# An antibody Fv against a DUF2835 family protein

The target is a small DUF2835 family protein from Gammaproteobacteria. The site combines its N-terminal loop, an arginine-bearing helix and the strands near its C-terminus.

Target sequence: MSNPGPAVSSIDVRLSIPAQEYLRLYQSGVANVSAVAVDGRRVQFPSRALRPFVTHQGVVGMFRLYLDEDNRLVNLVRV

Starting Fv: VH: EVQLLESGGDLIQPGGSLRLSCAASGVTVSLYLMSWVRQAPGKGLEWVSIIQIGGTTHYADSVKGRFTISRDNSKNTLYLQMHSLRAEDTAVYYCARSALFSGMDVWGKGTTVTVSS VL: DIVMTQSPSFLSASVGDRVTITCRASQGIDKYLAWYQQKPGKAPKLLIQAASTLQSGVPSRFSGSGSGTEFTLTISSLQPEDFATYYCQQNDDYPYTFGQGTKVEIK

In silico complex, binder last:
């Protein structure tokens, strides 16, 4: 399976995941987070992609998922 | 065909500055994560820096404060600006393409930086 | 920083041998481990990403396994063209880090 192609689209999600809830997902081995994007689409992406943004308040903020033509994740950043 | 071509390597004295370039063809550098990786003579690979889609950067501790990764989207070119060069910065410098959690699947040929008195 | 330790640093094997190289991470990195092959004077070549996903064009004698802190690269039947240095690399957390390399020589 090859790497994702170029990031040709993006989707924004607003997250407010309490710290204990994120820890539970991380420890239980749940691989993906499911969320509803700002535009109403449902998205799934690796929960581990959110780790750089975890604080004592959990994962809170607006995040942008960069996707290739096949909707594979190229990158995830806080916006 | 995707190609990355580094340039700008040179012989330079300690304390000097140098800018490396990585010209890309067949790939748009702003749509991927782009890294610099170096290899000192006879030594292993060392990751140096990455620029993410959207412009966020990260650096190895050994180069923080001295090196700056950037790109010029109009020229489809990645840069590494190096300041305060040291003997231990002597290496072949590669640019490479990746995505989040993916390996670096395209590499340039490398450009050689030699820091010597 | 996540320290990646490869074992062995050097090995010598005959054509047709099964070769196993191991890589240990100083903390859990899930499956986010890549293997590279590098021949003298050339840039590294990605063989495997995500611990076990073989890249297109890489011979099927190469395989990877592992998760967490322990990973292996296996060459099921060593060929003369497999003379190279092999590196593991974690891409789970910044800074990304490589193992020290394993030089494979064919006798």
């Amino acid at each position: 399976m090859s790497n994702p192609g170029p990031a040709v689209s993006s989707i924004d999600v607003r997250l407010s995941i309490p710290a204990q809830e994120y820890l539970r997902l991380y420890q239980s081995g749940v691989a993906n987070v499911s969320a509803v994007a700002v535009d109403g689409r449902r998205v799934q992406f690796p929960s581990r992609a959110l780790r750089p943004f975890v604080t004592h308040q959990g994962v809170v903020g607006m995040f942008r998922l960069y996707l290739d033509e096949d909707n594979r994740l190229v990158n995830l950043v806080r916006v | 065909e995707v190609q990355l071509l580094e340039s700008g390597g040179d012989l330079i004295q300690p304390g000097g500055s140098l800018r490396l370039s990585c010209a890309a063809s067949g790939v748009t550098v702003s749509l991927y994560l782009m890294s610099w990786v170096r290899q000192a003579p006879g030594k292993g690979l060392e990751w140096v820096s990455i620029i993410q889609i959207g412009g966020t950067t990260h650096y190895a501790d050994s180069v923080k404060g001295r090196f700056t990764i950037s790109r010029d989207n109009s020229k489809n070119t990645l840069y590494l600006q190096m300041h305060s060069l040291r003997a231990e910065d002597t290496a072949v410098y590669y640019c490479a393409r990746s995505a989040l959690f993916s390996g670096m699947d395209v590499w340039g040929k490398g450009t050689t930086v030699t820091v010597s008195s | 920083d996540i320290v990646m330790t490869q074992s062995p640093s050097f090995l010598s094997a005959s054509v047709g041998d099964r070769v196993t190289i191991t890589c240990r991470a100083s903390q859990g990195i899930d499956k986010y481990l890549a293997w590279y092959q590098q021949k003298p004077g050339k840039a590294p070549k990605l063989l495997i990403q995500a611990a076990s996903t073989l890249q297109s064009g890489v011979p099927s004698r190469f395989s990877g396994s592992g998760s967490g802190t322990e990973f292996t690269l296996t060459i099921s039947s060593l060929q003369p063209e497999d003379f190279a240095t092999y590196y593991c690399q974690q891409n789970d957390d910044y800074p990304y880090t490589f193992g020290q390399g394993t030089k494979v020589e064919i006798k």

The prefixes H: and L: mark the antibody's heavy and light chains, and target residues carry no prefix. Numbering runs sequentially along each chain. All structures are modelled, and whether a mutation strengthens, weakens or maintains binding is computed, not measured. Each step is compared with the parent sequence, the best design up to that point.

## The helix and the N-terminal loop

In step 1, L:Asp30→Phe + L:Asp93→Glu comes out ahead in the prediction. In CDR-L1, L:Asp30 lies against Arg48, and the phenylalanine keeps that contact while reaching Ala31. In CDR-L3, the longer acid retains the salt bridge to Arg51 but packs less against it. Elsewhere, H:Ile53 gains a backbone hydrogen bond to Asn75, and H:Leu100 trades Asn75 for Ala49. An aromatic ring may suit arginine's flat guanidinium group, though neither mutation can be credited alone. Both are carried forward.

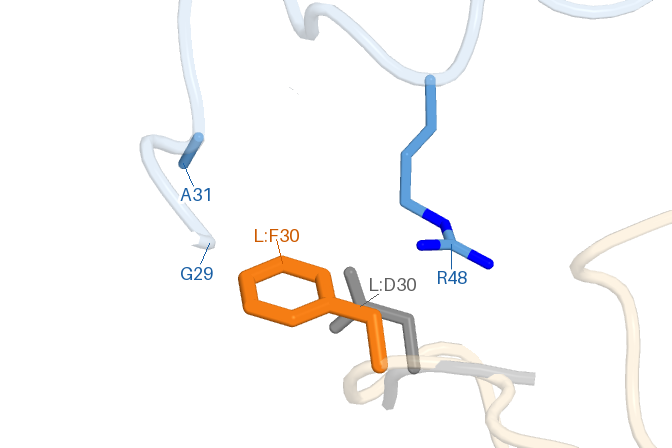
L:Asp30→Phe beside Ala31 and Arg48, with the old side chain gray, the new one orange and target residues blue. Each close-up shows one of several predicted models, with close polar atoms joined by dashes; some don't hold up in repeat predictions, and the text doesn't count them.

Step 2, H:Ser102→Tyr + L:Tyr32→Gln, ranks far lower. In CDR-H3, the tyrosine adds Pro4 to the serine's contact with Asn3. In CDR-L1, ring packing against Arg48 gives way to a hydrogen bond, and L:Asp92 loses its salt bridge to that arginine. The disturbance around Arg48 is a plausible cause, and the pair is discarded.

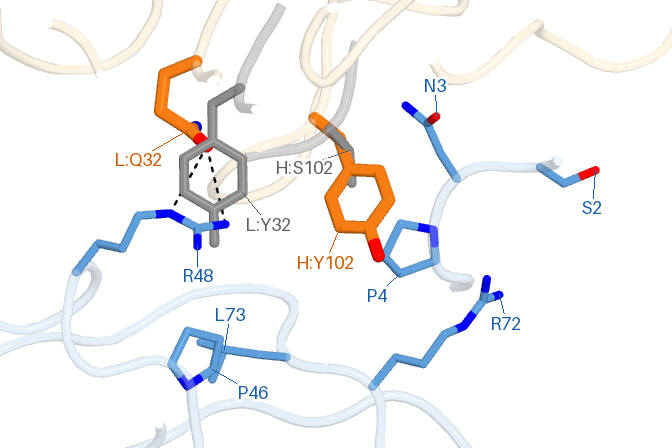
H:Ser102→Tyr + L:Tyr32→Gln with Asn3, Pro4 and Arg48.

With H:Phe101→Gly + H:Gly103→Val in step 3, predicted binding is far weaker. In the parent sequence, H:Phe101 rests against Pro46, Arg48 and Ala49, while the H:Gly103 backbone hydrogen-bonds to Asn3. The variant cannot be placed reliably, so its contacts are unknown. Removing the ring, crowding the glycine position or both could be responsible, and neither mutation is kept.

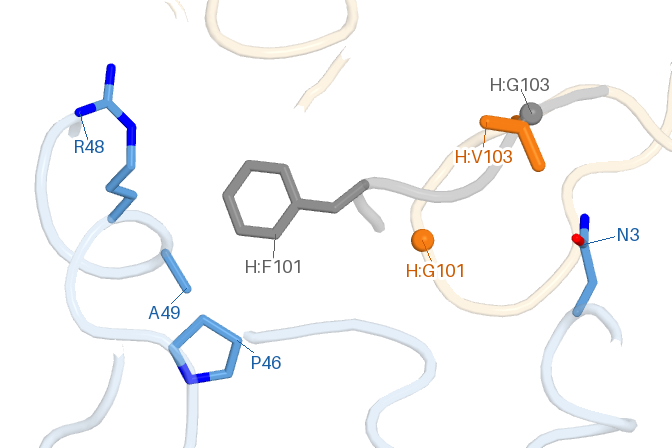
H:Phe101→Gly + H:Gly103→Val laid onto the parent's pose, with Asn3, Pro46, Arg48 and Ala49.

## The strands and the adjoining loop

Step 4, H:Ile53→Val, ranks higher. This CDR-H2 isoleucine touches Tyr66, Val74 and Asn75, whereas valine touches Ala7 and Tyr66 and preserves the backbone hydrogen bond to Asn75. Neighbors take up the released contacts, H:Leu33 with Val74 and H:Gln52 with Asn75. Losing one carbon may let the surrounding residues settle against the strand. Valine joins the parent sequence.

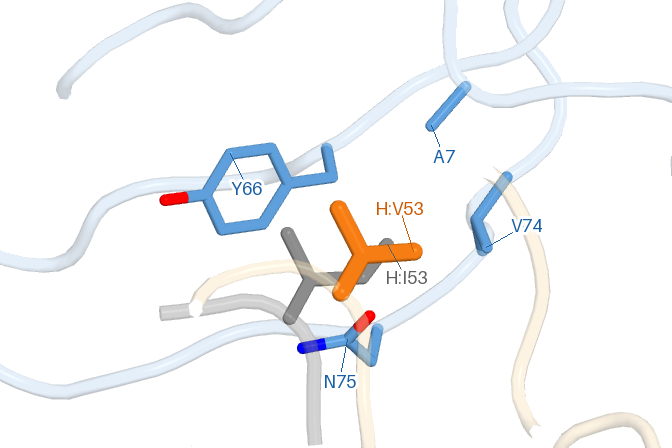
H:Ile53→Val among Ala7, Tyr66, Val74 and Asn75.

In step 5, H:Leu31→Asn + L:Glu93→Asp comes out behind in the prediction. In CDR-H1, asparagine keeps the leucine's Pro6 contact and backbone hydrogen bond to Ala7, and adds packing against Ala7. The restored aspartate remains paired with Arg51 and packs against it again. These contacts do not explain the decline. The parent sequence stands.

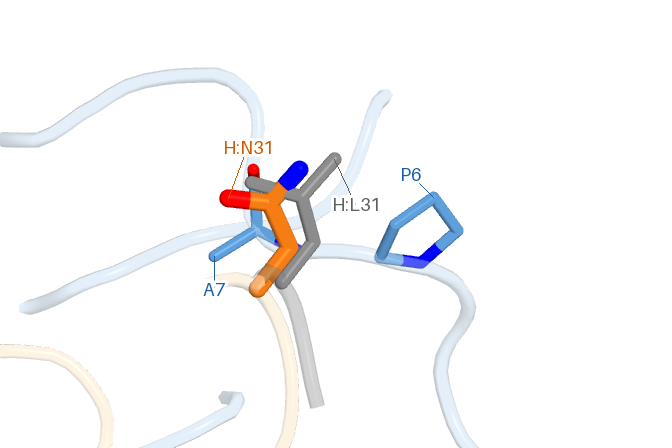
H:Leu31→Asn next to Pro6 and Ala7.

## CDR-H3 and the target's N-terminus

Predicted binding is stronger in step 6, H:Ser102→Tyr + L:Ile29→Leu. The serine's hydrogen bond to Asn3 is replaced by packing against Asn3 and Pro4, while L:29 only grazes Arg48 before and after. Aromatic rings often pair well with proline, making tyrosine the likelier contributor, although it is not isolated. Its showing here also casts suspicion on L:Tyr32→Gln in step 2. Both new mutations are retained.

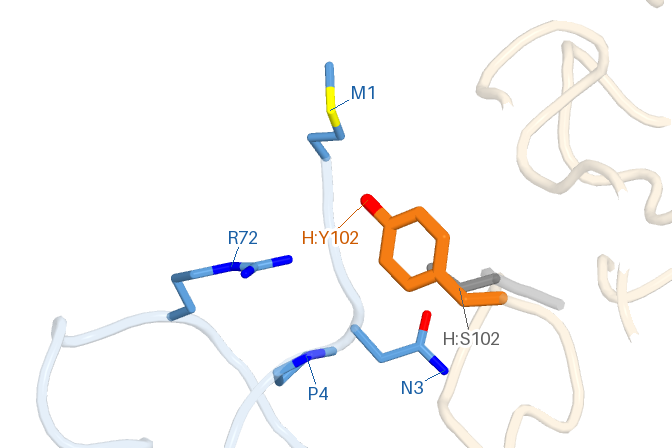
H:Ser102→Tyr with Met1, Asn3, Pro4 and Arg72.

Step 7, H:Gly103→Leu, falls far behind in the prediction and is dropped. Glycine offers Asn3 a backbone hydrogen bond, but the leucine variant yields no dependable model of the complex. The position probably lacks room for a side chain or needs a backbone conformation that favors glycine. The valine in step 3 may have met the same problem.

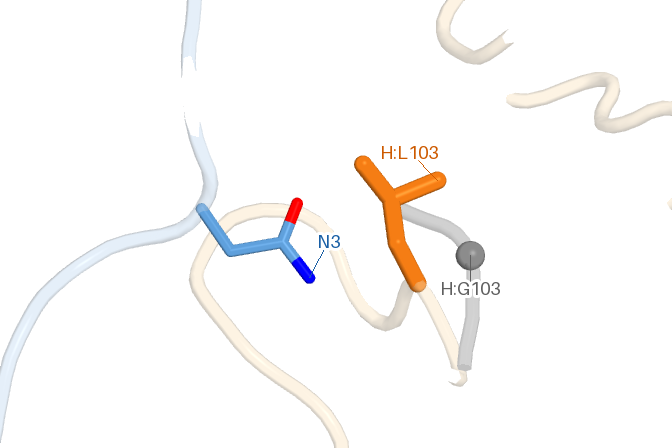
H:Gly103→Leu superimposed on the parent's pose near Asn3.

In step 8, H:Asp105→Glu leaves predicted binding essentially unchanged. The longer acid reaches Asn3, which aspartate only brushes, while the framework residue L:Gln49 loses its hydrogen bond to the Met1 backbone. Gain and loss may cancel, and aspartate stays.

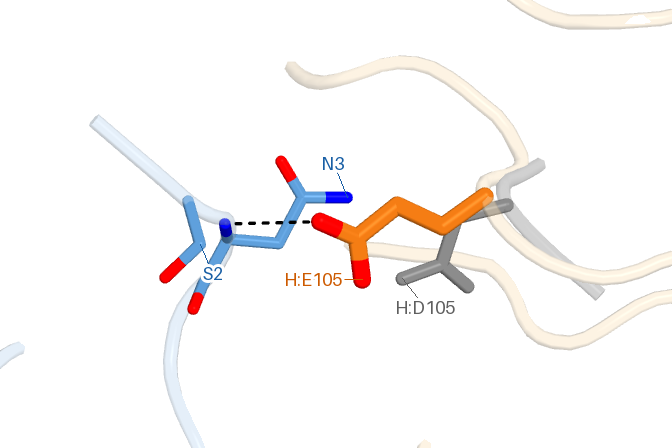
H:Asp105→Glu beside Ser2 and Asn3.

Step 9, H:Leu100→Gln + H:Tyr102→Leu, ranks lower. H:Leu100 sits against Asn75, whereas glutamine merely skims that residue and its neighbors. Leucine at H:102 keeps Asn3 but gives up Pro4. Either loss of packing could account for the result, and the pair is set aside.

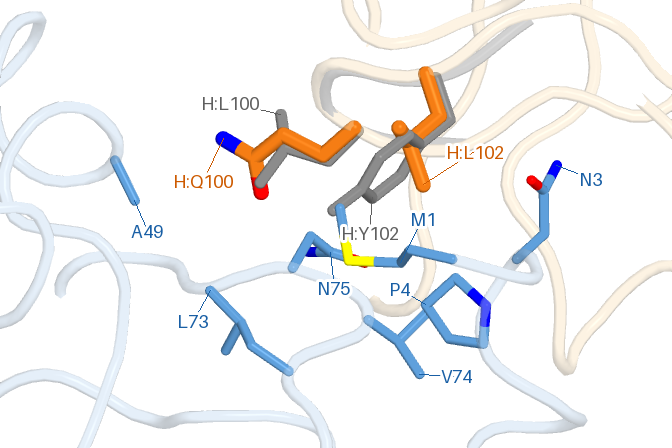
H:Leu100→Gln + H:Tyr102→Leu with Asn3, Pro4, Val74 and Asn75.

With H:Thr56→Asp + H:Tyr102→Lys in step 10, predicted binding is weaker. H:56, in CDR-H2, hardly reaches Val77 in either form. Lysine contacts Asn3 and Pro4 as tyrosine does, but H:Ala99 shifts from Asn3 to Pro4 and Val74, and the L:Gln49 bond to Met1 disappears. A flexible charged chain may replace a ring poorly, though the new aspartate could also carry a cost. Neither is adopted.

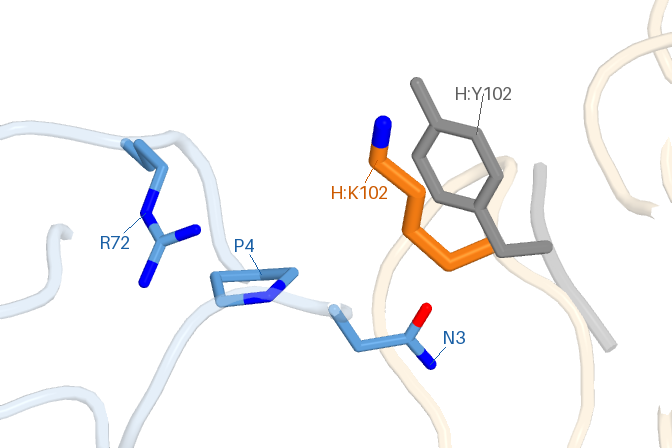
H:Tyr102→Lys with Asn3, Pro4 and Arg72.

## The surfaces at Tyr66 and Arg48

Step 11, H:Val53→Gln + L:Phe30→Asp, comes out far behind in the prediction. Glutamine still touches Tyr66 and hydrogen-bonds to Asn75, but loses the valine's Ala7 contact. Aspartate scarcely meets Arg48, where the ring had packed, despite their opposite charges. A new hydrogen bond from H:Gln52 to Asn75 apparently cannot offset the lost packing. The parent sequence is unchanged.

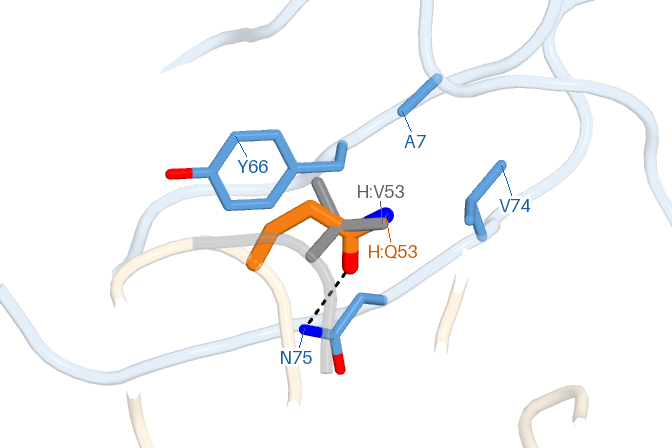
H:Val53→Gln among Ala7, Tyr66, Val74 and Asn75.

In step 12, H:Val53→Pro + L:Phe30→Tyr ranks far lower. Proline keeps Tyr66 and the backbone hydrogen bond but packs against Asn75 instead of Ala7, and H:Leu33 loses Val74. Tyrosine lies against Arg48 as phenylalanine does. Proline's rigid backbone is the more obvious suspect, but the added hydroxyl is not cleared, and both mutations are rejected.

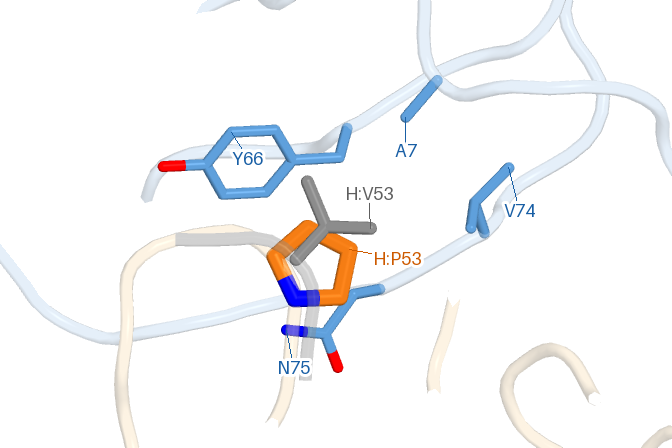
H:Val53→Pro with Ala7, Tyr66, Val74 and Asn75.

## The helix arginines and surrounding contacts

Predicted binding weakens in step 13, H:Tyr32→Leu + L:Asp92→Trp. In CDR-H1, leucine retains Pro6 but loses Gly5. Tryptophan packs against Tyr26, Arg48 and Arg51, sacrificing the aspartate's salt bridges to both arginines, and L:Phe30 moves from Arg48 to Gln27 and Ser28. Bulk may be a poor substitute for charge pairing here, although the lost heavy-chain ring could contribute. Neither mutation is carried forward.

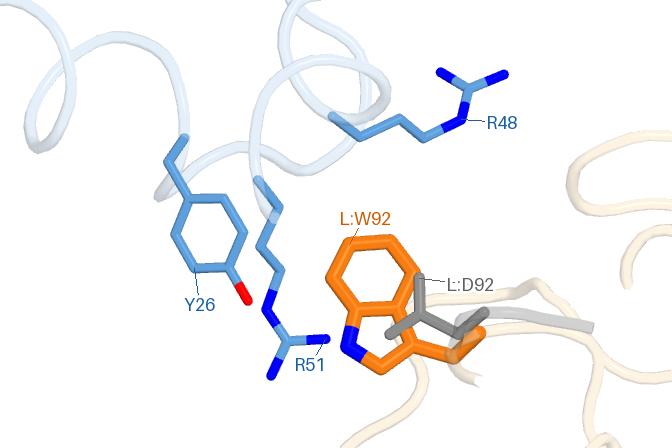
L:Asp92→Trp beside Tyr26, Arg48 and Arg51.

Step 14, H:Gly103→His + L:Tyr32→Trp, ranks far lower and is discarded. The original residues hydrogen-bond to Asn3 and lie against Arg48, respectively, but the variant has no trustworthy binding geometry. Given step 7, replacing the glycine could suffice, so little can be concluded about tryptophan.

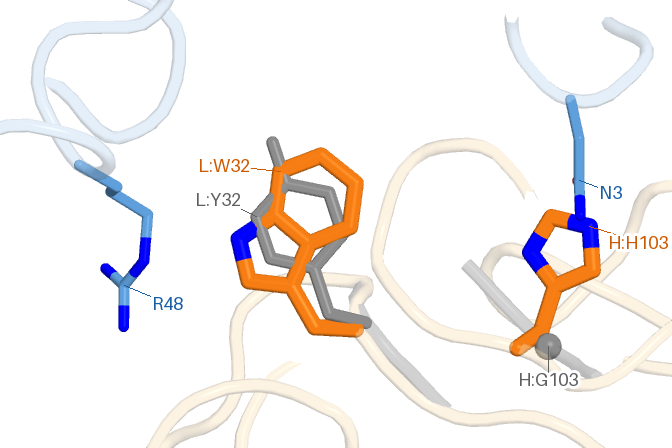
H:Gly103→His + L:Tyr32→Trp laid onto the parent's pose, with Asn3 and Arg48.

In step 15, H:Gly54→Glu + H:Phe101→Thr makes predicted binding far weaker. H:Gly54 sits at the edge of Tyr66 and H:Phe101 covers Pro46, Arg48 and Ala49, but the variant's placement is too uncertain to assign contacts. Threonine is probably too small to replace the ring, although a glycine is lost too, as in step 3. The parent sequence is kept.

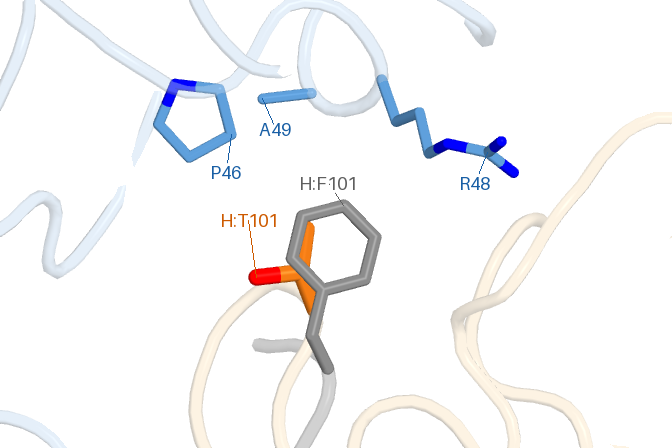
H:Phe101→Thr with Pro46, Arg48 and Ala49.

## The interface as a whole

The best design is the one from step 6, which ranks far above the start and has a confidently predicted interface. It carries H:Ile53→Val + H:Ser102→Tyr + L:Ile29→Leu + L:Asp30→Phe + L:Asp93→Glu.

Final Fv: VH: EVQLLESGGDLIQPGGSLRLSCAASGVTVSLYLMSWVRQAPGKGLEWVSIIQVGGTTHYADSVKGRFTISRDNSKNTLYLQMHSLRAEDTAVYYCARSALFYGMDVWGKGTTVTVSS VL: DIVMTQSPSFLSASVGDRVTITCRASQGLFKYLAWYQQKPGKAPKLLIQAASTLQSGVPSRFSGSGSGTEFTLTISSLQPEDFATYYCQQNDEYPYTFGQGTKVEIK

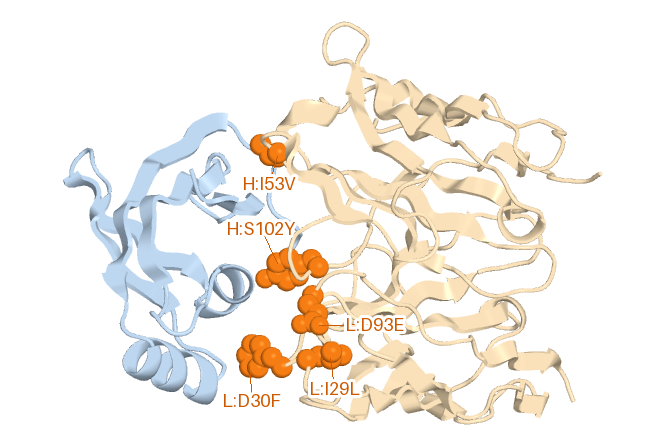
The final complex, with the target pale blue, the binder pale orange and side chains that differ from the start as orange spheres.

At the helix, the predictions favor aromatic rings around Arg48, supplied by H:Phe101, L:Phe30 and L:Tyr32, and an acid at L:92 that pairs with both arginines. Along the N-terminal loop, they favor tyrosines at H:32 and H:102 against Pro6 and Pro4, with backbone hydrogen bonds from H:Leu31 to Ala7 and from H:Gly103 to Asn3. At the strands, they favor a compact valine at H:53, supported by H:Leu33 and H:Leu100.

Single mutations establish the predicted preferences for H:Val53 and H:Gly103, while the rest are inferred from paired mutations or modelled contacts. The predictions argue against adding bulk at H:103, replacing the interface rings with small or flexible side chains, and trading the L:Asp92 salt bridges for packing alone.